# Antibody Fv variants against IscA

The target was the Fe-S cluster assembly iron-binding protein IscA from Aneurinibacillus migulanus.

Target sequence: MNITVTEMAAAELEKIFVPDDMALRIDAELAGCCTWTLTVKIIPDELRRNDTVILKENMWFYIDHFTKKYIGEEIVLDFDSSTGYTLSNTDNIFICIT

Starting Fv: VH: QVQLVQSGAEVKKPGSSVKVSCKASGGTSSNSGISWVRQAPGQGLEWMGGIIPKVGITNYAQKFQGRVTITADESTSTAYMELSSLRSEDTAVYYCARLDIKKSPDSPHGYEVDLIWGQGTTVTVSS VL: QSALTQPASVSASPGQSITISCTGTSSNIGGYNYVSWYQQHPGKAPKLLIFDVNKLASGVSHRFSGSKSGNTASLTISGLQAEDEADYYCASADDDGGVVFGTGTKVTVL

The two are predicted to dock like this:
Amino acid sequence: MNITVTEMAAAELEKIFVPDDMALRIDAELAGCCTWTLTVKIIPDELRRNDTVILKENMWFYIDHFTKKYIGEEIVLDFDSSTGYTLSNTDNIFICIT
Amino acid sequence: QVQLVQSGAEVKKPGSSVKVSCKASGGTSSNSGISWVRQAPGQGLEWMGGIIPKVGITNYAQKFQGRVTITADESTSTAYMELSSLRSEDTAVYYCARLDIKKSPDSPHGYEVDLIWGQGTTVTVSS
Amino acid sequence: QSALTQPASVSASPGQSITISCTGTSSNIGGYNYVSWYQQHPGKAPKLLIFDVNKLASGVSHRFSGSKSGNTASLTISGLQAEDEADYYCASADDDGGVVFGTGTKVTVL
């Protein structure tokens, strides 16, 4: 799995307080957004069993198997002050990101 | 652009089942869910359930739990909704819907969102 | 699951502004920022106008705007035009991970 973190996304993610024993979890969950799709959260969390663990831009990411299947193997994480976070892969753009 | 094409109208007897198809054509594949929404004559919209084909997760509105089954076949880009134990109250137009999201640097959000609807399938339940 | 409450009808003259309310509970509108609005003309499929409370869908006029306060969401149509005469539905995420629609509002342009 490969994550491209843009300069704007890295700067914004640095504002999140992450305790020393945690990392940034990218997590897809059921939330009924836009007639029905999954939401994606980026939150501090502890390591879980069978997480994919990635180091990018001096930040650690934890991604469970379910979320990895949903978002794909080659993702771009971006940020813009007007739209917030954007997650994309080759074929898809994911909305409902908090 | 993605188009959703649904199967044709059906006339059913009470107690039977109906299976409506929804085929996606054009555009690229999507990780977004496919939702099923119905509308009885002169009535409002009602969410029945949905499926996210990429991960195989389904969810059904409580009203339809036990009577509705939503499936998808990724190889044919087709979703299905089956409603069993039909009653006259199930007479409605049944729609499928799916998100279409594309990157748009000039838009206020950096992306543009639309919801693509099928043409609707009329199911009539009568004795 | 009770439908979200909307007024049955709203009417106004061309050029005026109208606001359609959509009232739910803490288990839907109050608990989530996943509110959407749909326009439906007779005999046609619905069309997405607003998602995520206040974001315009692709190609939708800036005459449409959305907001939310507590358990109530609102759709505002400014500069009312004849083609705005339609049925309007709100929808929200709920605690079951599903979607609940509003009862619908018929807008009449006088």

All structures and binding outcomes here were predicted by a model, and none was measured experimentally.

## The loop around Cys34

Variant 1 swapped H:leucine 99 to arginine and L:glycine 97 to aspartate (H: and L: mark the sequentially numbered heavy and light chains; unprefixed residues are the target's). It ranked far lower than the starting design, which remained the reference, meaning the best design so far. H:Leu99 had packed against Cys34 and Thr37, and L:Gly97 had hydrogen-bonded to Trp36 through its backbone. The model could not place the variant reliably, leaving the cause unclear.

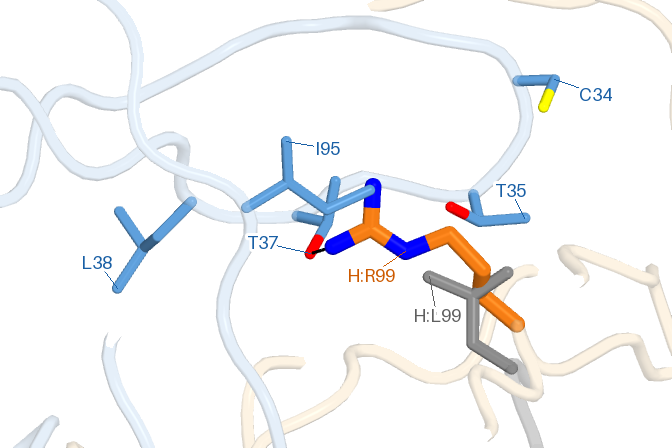
H:leucine 99 to arginine near Cys34, Thr35 and Thr37, with the old side chain gray, the new one orange and target residues blue. The close-ups each come from a single predicted structure, whose polar contacts are dashed; a bond that most other predictions lack is treated as absent in the text.

Variant 2 combined H:alanine 97 to histidine, H:leucine 99 to arginine and L:alanine 93 to aspartate. It ranked higher and became the reference. Where L:Ala93 had only rested on Gly32, L:Asp93 hydrogen-bonded to the backbone of Gly32, Cys33 and Cys34. A carboxylate suits a loop's exposed amide groups, so this was a plausible source of the gain. H:His97 brushed Cys34 and Trp36, and H:Arg99 packed on Thr37, showing that arginine was tolerated in this combination.

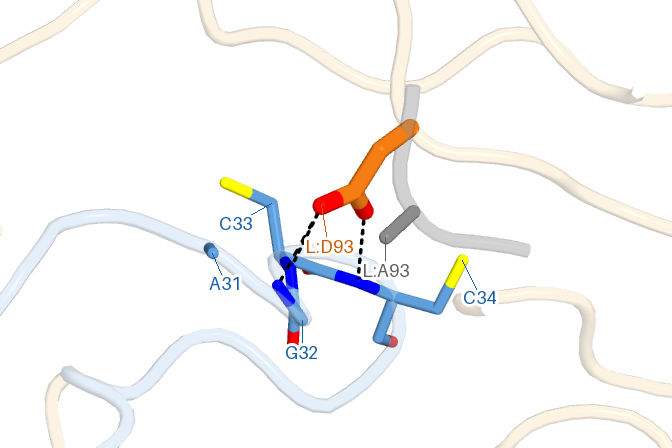
L:alanine 93 to aspartate beside Ala31, Gly32, Cys33 and Cys34.

Variant 3 changed H:histidine 109 to tyrosine, H:glycine 110 to glutamate and L:aspartate 93 to valine. The set was expected to reduce affinity sharply. Valine's side chain cannot hydrogen-bond, and L:Val93 only grazed Gly32. H:His109 had packed on Asp80, whereas neither new heavy-chain residue held a steady contact, and the binder shifted on the target.

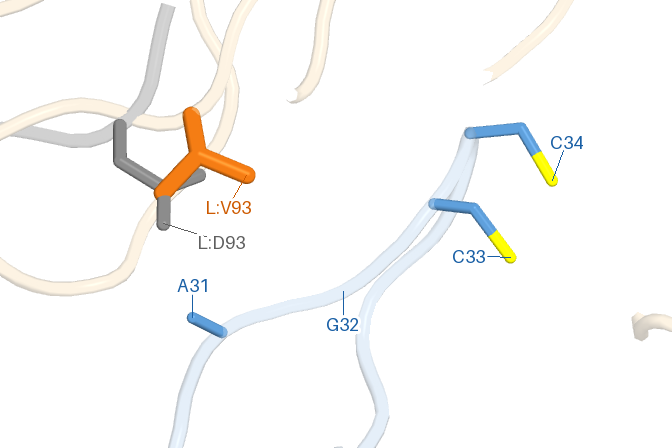
L:aspartate 93 to valine beside the Ala31–Cys34 stretch.

## CDR-H3 and the target's strands

In variant 4, H:lysine 103 to arginine came with H:aspartate 106 to lysine. The pair was expected to enhance affinity and was carried into the new reference. H:Lys103 had lacked a stable contact, but H:Arg103 hydrogen-bonded to Thr86 and Ser88 and lay against Ile93. Its broad guanidinium group can bridge neighboring hydroxyls, which probably helped. Position H:106 made no lasting contact either way, although its charge reversal may have contributed.

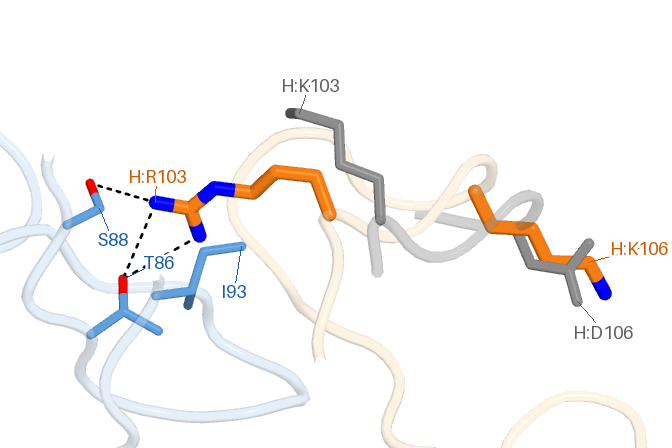
H:lysine 103 to arginine and H:aspartate 106 to lysine, with Thr86, Ser88 and Ile93.

Variant 5 introduced H:isoleucine 34 to valine, H:serine 107 to proline and L:glycine 97 to asparagine. By the model, it was much less likely to bind. Proline removed the hydrogen bond from H:Ser107 to Asp80, and H:Arg103 lost its bonds to Thr86 and Ser88, perhaps because the more rigid residue reshaped CDR-H3. The other swapped positions lost only faint contacts.

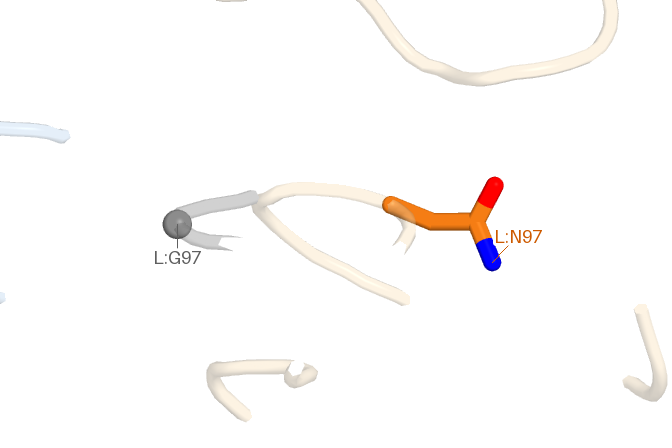
L:glycine 97 to asparagine, with the old binder laid onto the new pose and no target residue close enough to draw.

Variant 6 swapped H:arginine 103 to asparagine, H:tyrosine 111 to arginine and L:aspartate 93 to tyrosine, and ranked far lower. The shorter H:Asn103 no longer reached Thr86 or Ser88, and L:Tyr93 packed on Ala31 without bonding to the loop backbone. H:Arg111 gained a salt bridge to Asp78 and a hydrogen bond to Thr86, but gave up tyrosine's bond to the Thr83 backbone and its packing on Ile95. The new polar contacts apparently could not offset these losses.

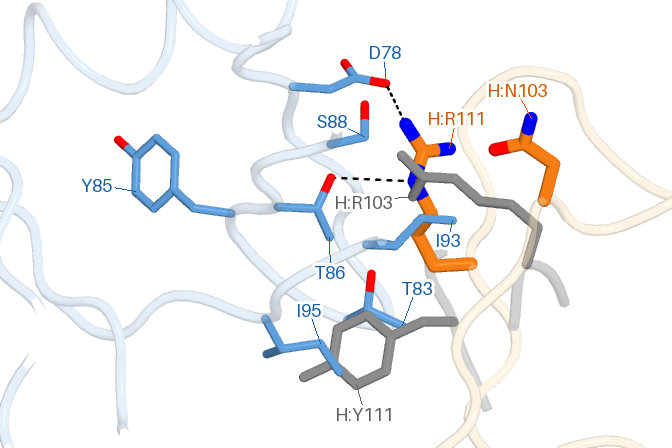
H:tyrosine 111 to arginine and H:arginine 103 to asparagine near Asp78, Thr83, Thr86, Ser88 and Ile93.

## The Ala31–Thr37 loop and the Ile93–Ile95 patch

Variant 7 carried H:glycine 33 to proline, H:isoleucine 101 to valine and L:aspartate 93 to arginine. Together they were computed to be unfavorable. H:Pro33 added packing on Trp36 and Thr37, and H:Val101 kept isoleucine's contacts with Ile93 and Ile95. L:Arg93 bonded to the Leu30 backbone instead of Gly32–Cys34. As a hydrogen-bond donor, it was probably a poor substitute for an acceptor facing that stretch.

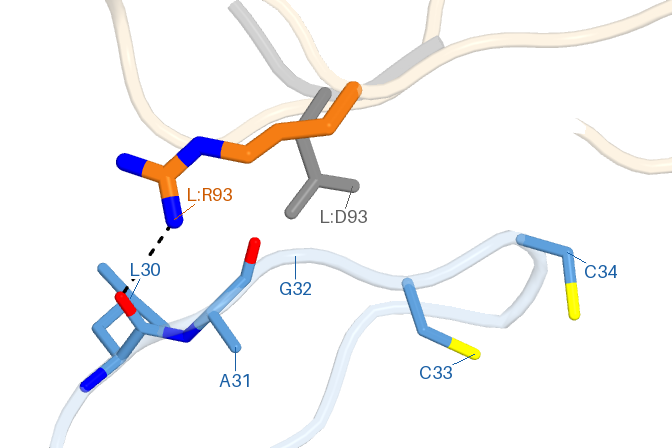
L:aspartate 93 to arginine beside the Leu30–Cys34 stretch.

For variant 8, the swaps were H:serine 35 to lysine, H:arginine 99 to leucine and L:tyrosine 34 to valine. It ranked far below the reference. H:Ser35 had packed on Trp36, H:Arg99 had hydrogen-bonded to Thr37, and L:Tyr34 had covered Ala31 and Gly32. No dependable complex emerged, so crowding by lysine and loss of the aromatic cover remained only possible explanations.

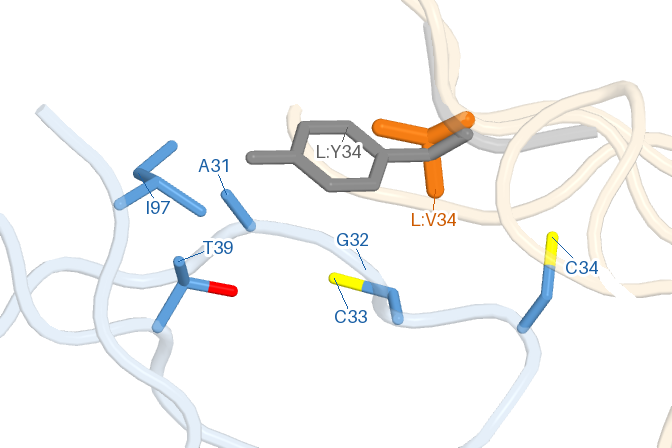
L:tyrosine 34 to valine near Ala31, Gly32 and Cys33, with the variant laid onto the earlier design's pose.

Variant 9 combined H:threonine 28 to asparagine, H:isoleucine 101 to leucine and H:tyrosine 111 to leucine. A large reduction in affinity was expected. H:Asn28 only skimmed Asp91, as threonine had, and both leucines packed on Ile93 and Ile95. However, H:Leu111 lacked tyrosine's hydroxyl and bonded to Thr83 through its own backbone instead. The bonds from H:Arg103 to Thr86 and from H:Ser107 to Asp80 disappeared, suggesting that hydrophobic contact alone did not keep CDR-H3 in register.

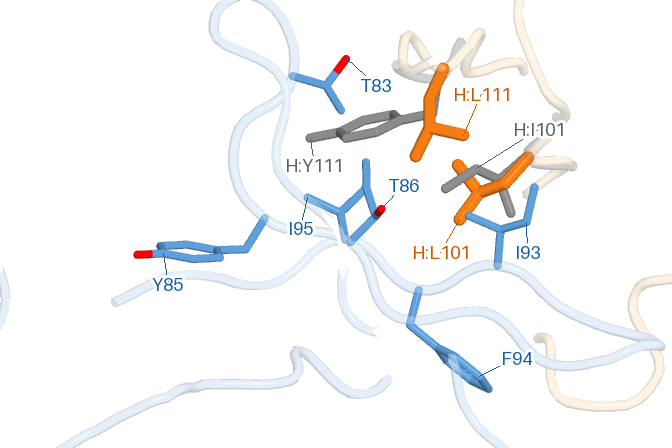
H:tyrosine 111 to leucine and H:isoleucine 101 to leucine near Thr83, Thr86, Ile93 and Ile95.

Variant 10 reverted H:arginine 103 to lysine and L:aspartate 93 to alanine, which was computed to be strongly unfavorable. H:Lys103 still packed on Ile93 and L:Ala93 on Gly32, but the hydrogen bonds at both sites were gone. This suggested that those bonds mattered, without showing which site mattered more.

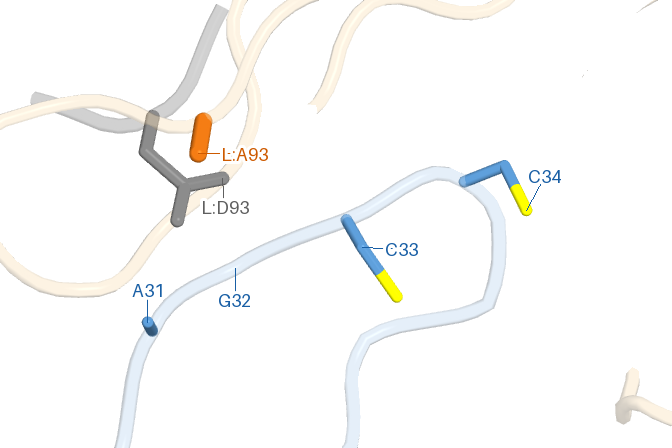
L:aspartate 93 to alanine beside Ala31, Gly32, Cys33 and Cys34.

## The heavy-chain loops from Asp80 to Asn92

Variant 11 changed H:serine 29 to asparagine, L:glycine 97 to aspartate and L:valine 99 to leucine. The model rated it more likely to bind, and it became the reference. H:Ser29 had only brushed Asp91 and Asn92, whereas H:Asn29 formed a backbone-to-backbone hydrogen bond with Asp91, and the backbone of neighboring H:Ser30 bonded to Asn92. CDR-H1 may therefore have settled more closely against the target. L:Leu99 kept valine's contact with Cys34 but not Cys33, and L:Asp93 lost its bond to Cys34. L:Asp97, also present in variant 1, was tolerated here without a steady contact.

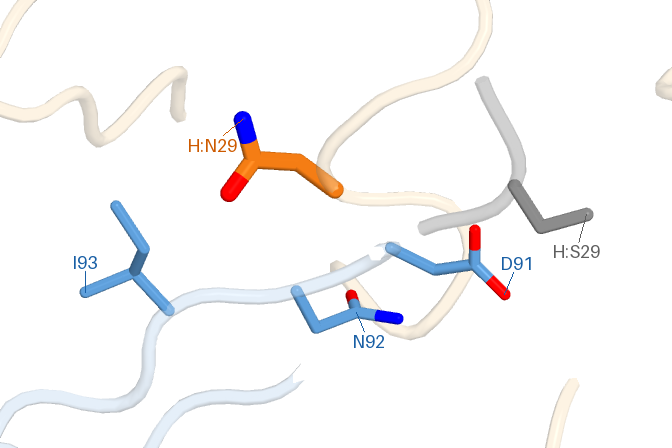
H:serine 29 to asparagine near Asp91, Asn92 and Ile93, with the old binder laid onto the new pose.

Variant 12 swapped H:asparagine 59 to tyrosine, H:lysine 102 to phenylalanine and H:arginine 103 to tyrosine. It ranked much lower. H:Tyr59 and H:Phe102 found no new partners, staying by Trp36 and Ile93 respectively. H:Tyr103 kept a hydrogen bond to Ser88 but not to Thr86, and the bonds from CDR-H3 to Asp80 and Thr83 also vanished. A phenol apparently could not reproduce arginine's bridge.

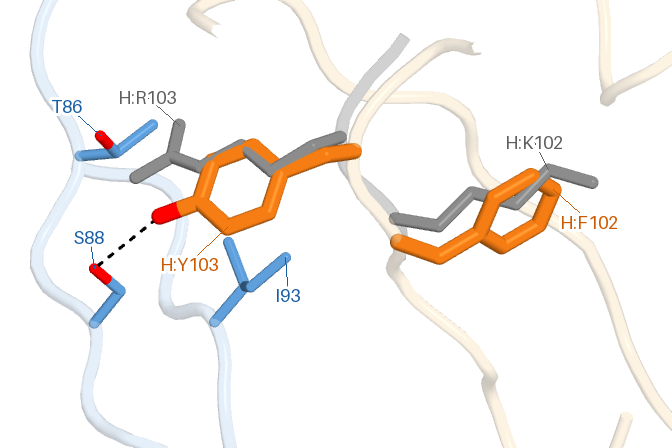
H:arginine 103 to tyrosine and H:lysine 102 to phenylalanine, with Thr86, Ser88 and Ile93.

With H:serine 35 to histidine, H:serine 107 to aspartate and H:tyrosine 111 to tryptophan, variant 13 was far less likely to bind, by the model. H:Trp111 preserved tyrosine's contacts, so suspicion fell on the other swaps. H:His35 packed on Trp36 but lost serine's hydrogen bonds to Thr35 and the Trp36 backbone. H:Asp107 replaced a hydrogen bond to Asp80 with a nearby like charge, which was probably repulsive.

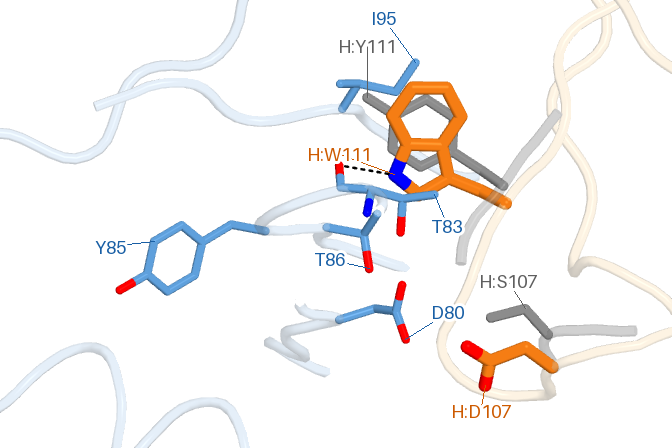
H:tyrosine 111 to tryptophan and H:serine 107 to aspartate near Asp80, Thr83, Thr86 and Ile95.

Variant 14 paired H:asparagine 31 to leucine with H:leucine 115 to threonine and was expected to reduce affinity greatly. H:Asn31 had hydrogen-bonded to Asn92 and the Tyr70 backbone while packing on Phe94. Leucine, lacking the amide, held none of these contacts, and the backbone bonds of H:Asn29 and H:Ser30 went too. H:Thr115 also lost leucine's packing on Cys34, so either site could have driven the drop.

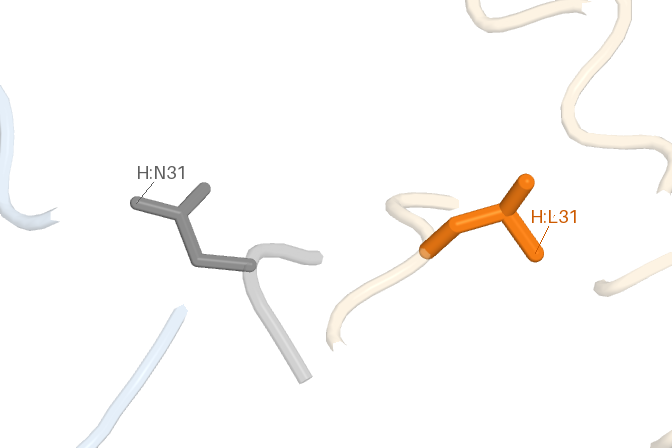
H:asparagine 31 to leucine, with the old binder laid onto the new pose and no target residue within drawing range.

## The surroundings of Trp36 and Thr37

Variant 15 introduced H:glycine 110 to tyrosine and H:leucine 115 to phenylalanine. The combination was computed to be highly unfavorable. H:Tyr110 packed on Asp80, which glycine had scarcely reached, and H:Phe115 met Trp36 rather than Cys34. The binder moved, and H:Ile57 and H:Asn59 came away from Trp36. The larger rings may have fitted only by displacing existing contacts.

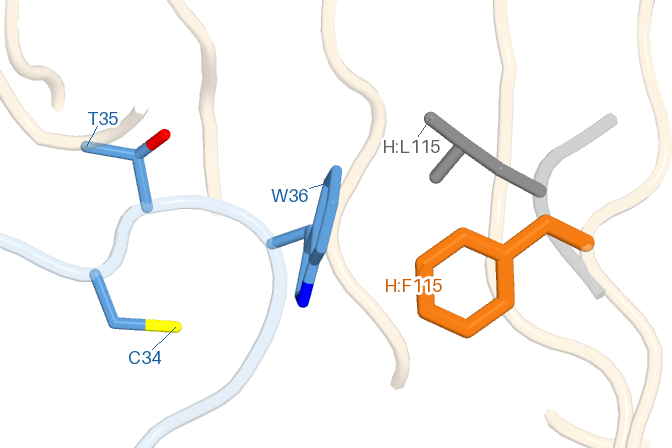
H:leucine 115 to phenylalanine beside Cys34, Thr35 and Trp36.

Variant 16 changed H:isoleucine 52 to tryptophan, H:threonine 58 to tryptophan and L:serine 36 to phenylalanine, and ranked far lower. H:Ile52 had nestled among Trp36, Thr37, Leu38 and Tyr70, H:Thr58 had grazed Trp36, and L:Ser36 had sat against Cys34. The model found no trustworthy placement for the variant. Overcrowding was a reasonable guess, but no contacts could confirm it.

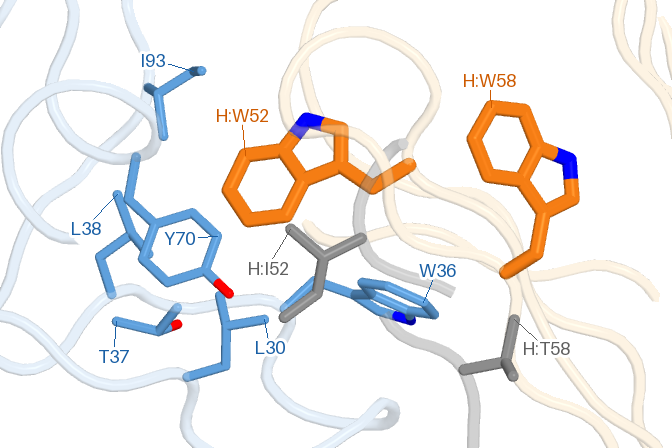
H:isoleucine 52 to tryptophan and H:threonine 58 to tryptophan near Trp36, Thr37, Leu38 and Tyr70.

Variant 17 swapped H:asparagine 29 to glutamine, H:serine 32 to tryptophan and L:tyrosine 34 to serine. Its predicted chance of binding was much lower. H:Trp32 made richer contacts than serine, packing on Thr37, Ile93 and Phe94 and bonding to Asn92. However, H:Gln29 lost the backbone bond to Asp91, L:Ser34 no longer covered Ala31 and Gly32, and CDR-H3 lost its bonds to Thr86 and Asp80. These scattered losses seemed to outweigh the local gain.

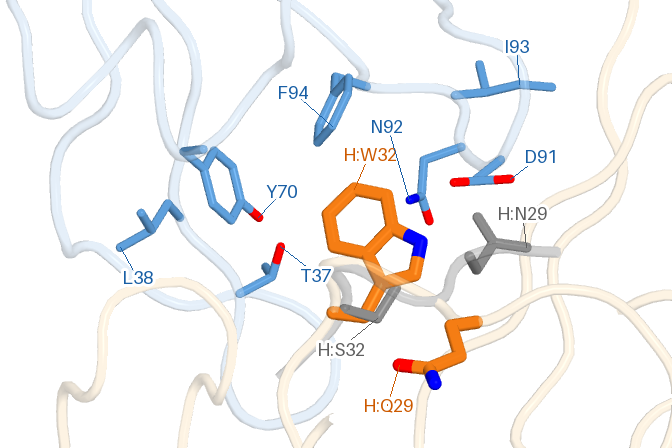
H:serine 32 to tryptophan and H:asparagine 29 to glutamine near Thr37, Asp91, Asn92, Ile93 and Phe94.

## What IscA wants from a binder

The best design was variant 11, which also carried the swaps of variants 2 and 4. It ranked far higher than the start and had a confidently predicted interface.

Final Fv: VH: QVQLVQSGAEVKKPGSSVKVSCKASGGTNSNSGISWVRQAPGQGLEWMGGIIPKVGITNYAQKFQGRVTITADESTSTAYMELSSLRSEDTAVYYCHRRDIKRSPKSPHGYEVDLIWGQGTTVTVSS VL: QSALTQPASVSASPGQSITISCTGTSSNIGGYNYVSWYQQHPGKAPKLLIFDVNKLASGVSHRFSGSKSGNTASLTISGLQAEDEADYYCASDDDDDGLVFGTGTKVTVL

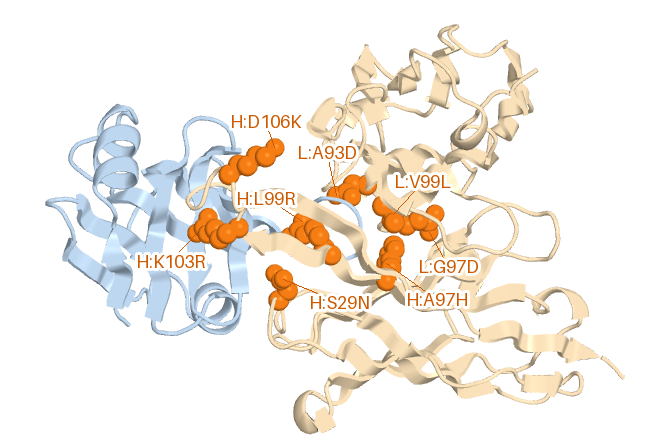
The whole final complex, with the target pale blue, the binder pale orange and side chains that differ from the start as orange spheres.

Because swaps always came in groups, the preferences at single positions were inferences. At the Gly32–Thr37 loop, the predictions favored a short hydrogen-bond acceptor, L:Asp93, facing the backbone, and a small hydroxyl, H:Ser35, beside Thr35 and Trp36. In the final model, H:His97 bonded to Thr35 and H:Arg99 to the Cys33 backbone, L:Tyr34 covered Ala31 and Gly32, and H:Leu115 and L:Leu99 packed on Cys34.

Along the strands, the predictions favored H:Arg103 bridging Thr86 and Ser88, a neutral donor such as H:Ser107 at Asp80, and a ring that can hydrogen-bond, H:Tyr111, at Thr83. Aliphatic side chains filled the hydrophobic patches, with H:Ile101 on Ile93 and Ile95, and H:Ile52, H:Val55 and H:Ile57 around Trp36, Phe66 and Tyr70. In CDR-H1, the favored arrangement had H:Asn31 linking Tyr70 and Asn92, supported by backbone bonds from H:Asn29 and H:Ser30.

The predictions argued against giving up these hydrogen bonds for packing alone, placing an acidic residue beside Asp80, putting proline at H:107, or adding bulk around Cys34 and Trp36.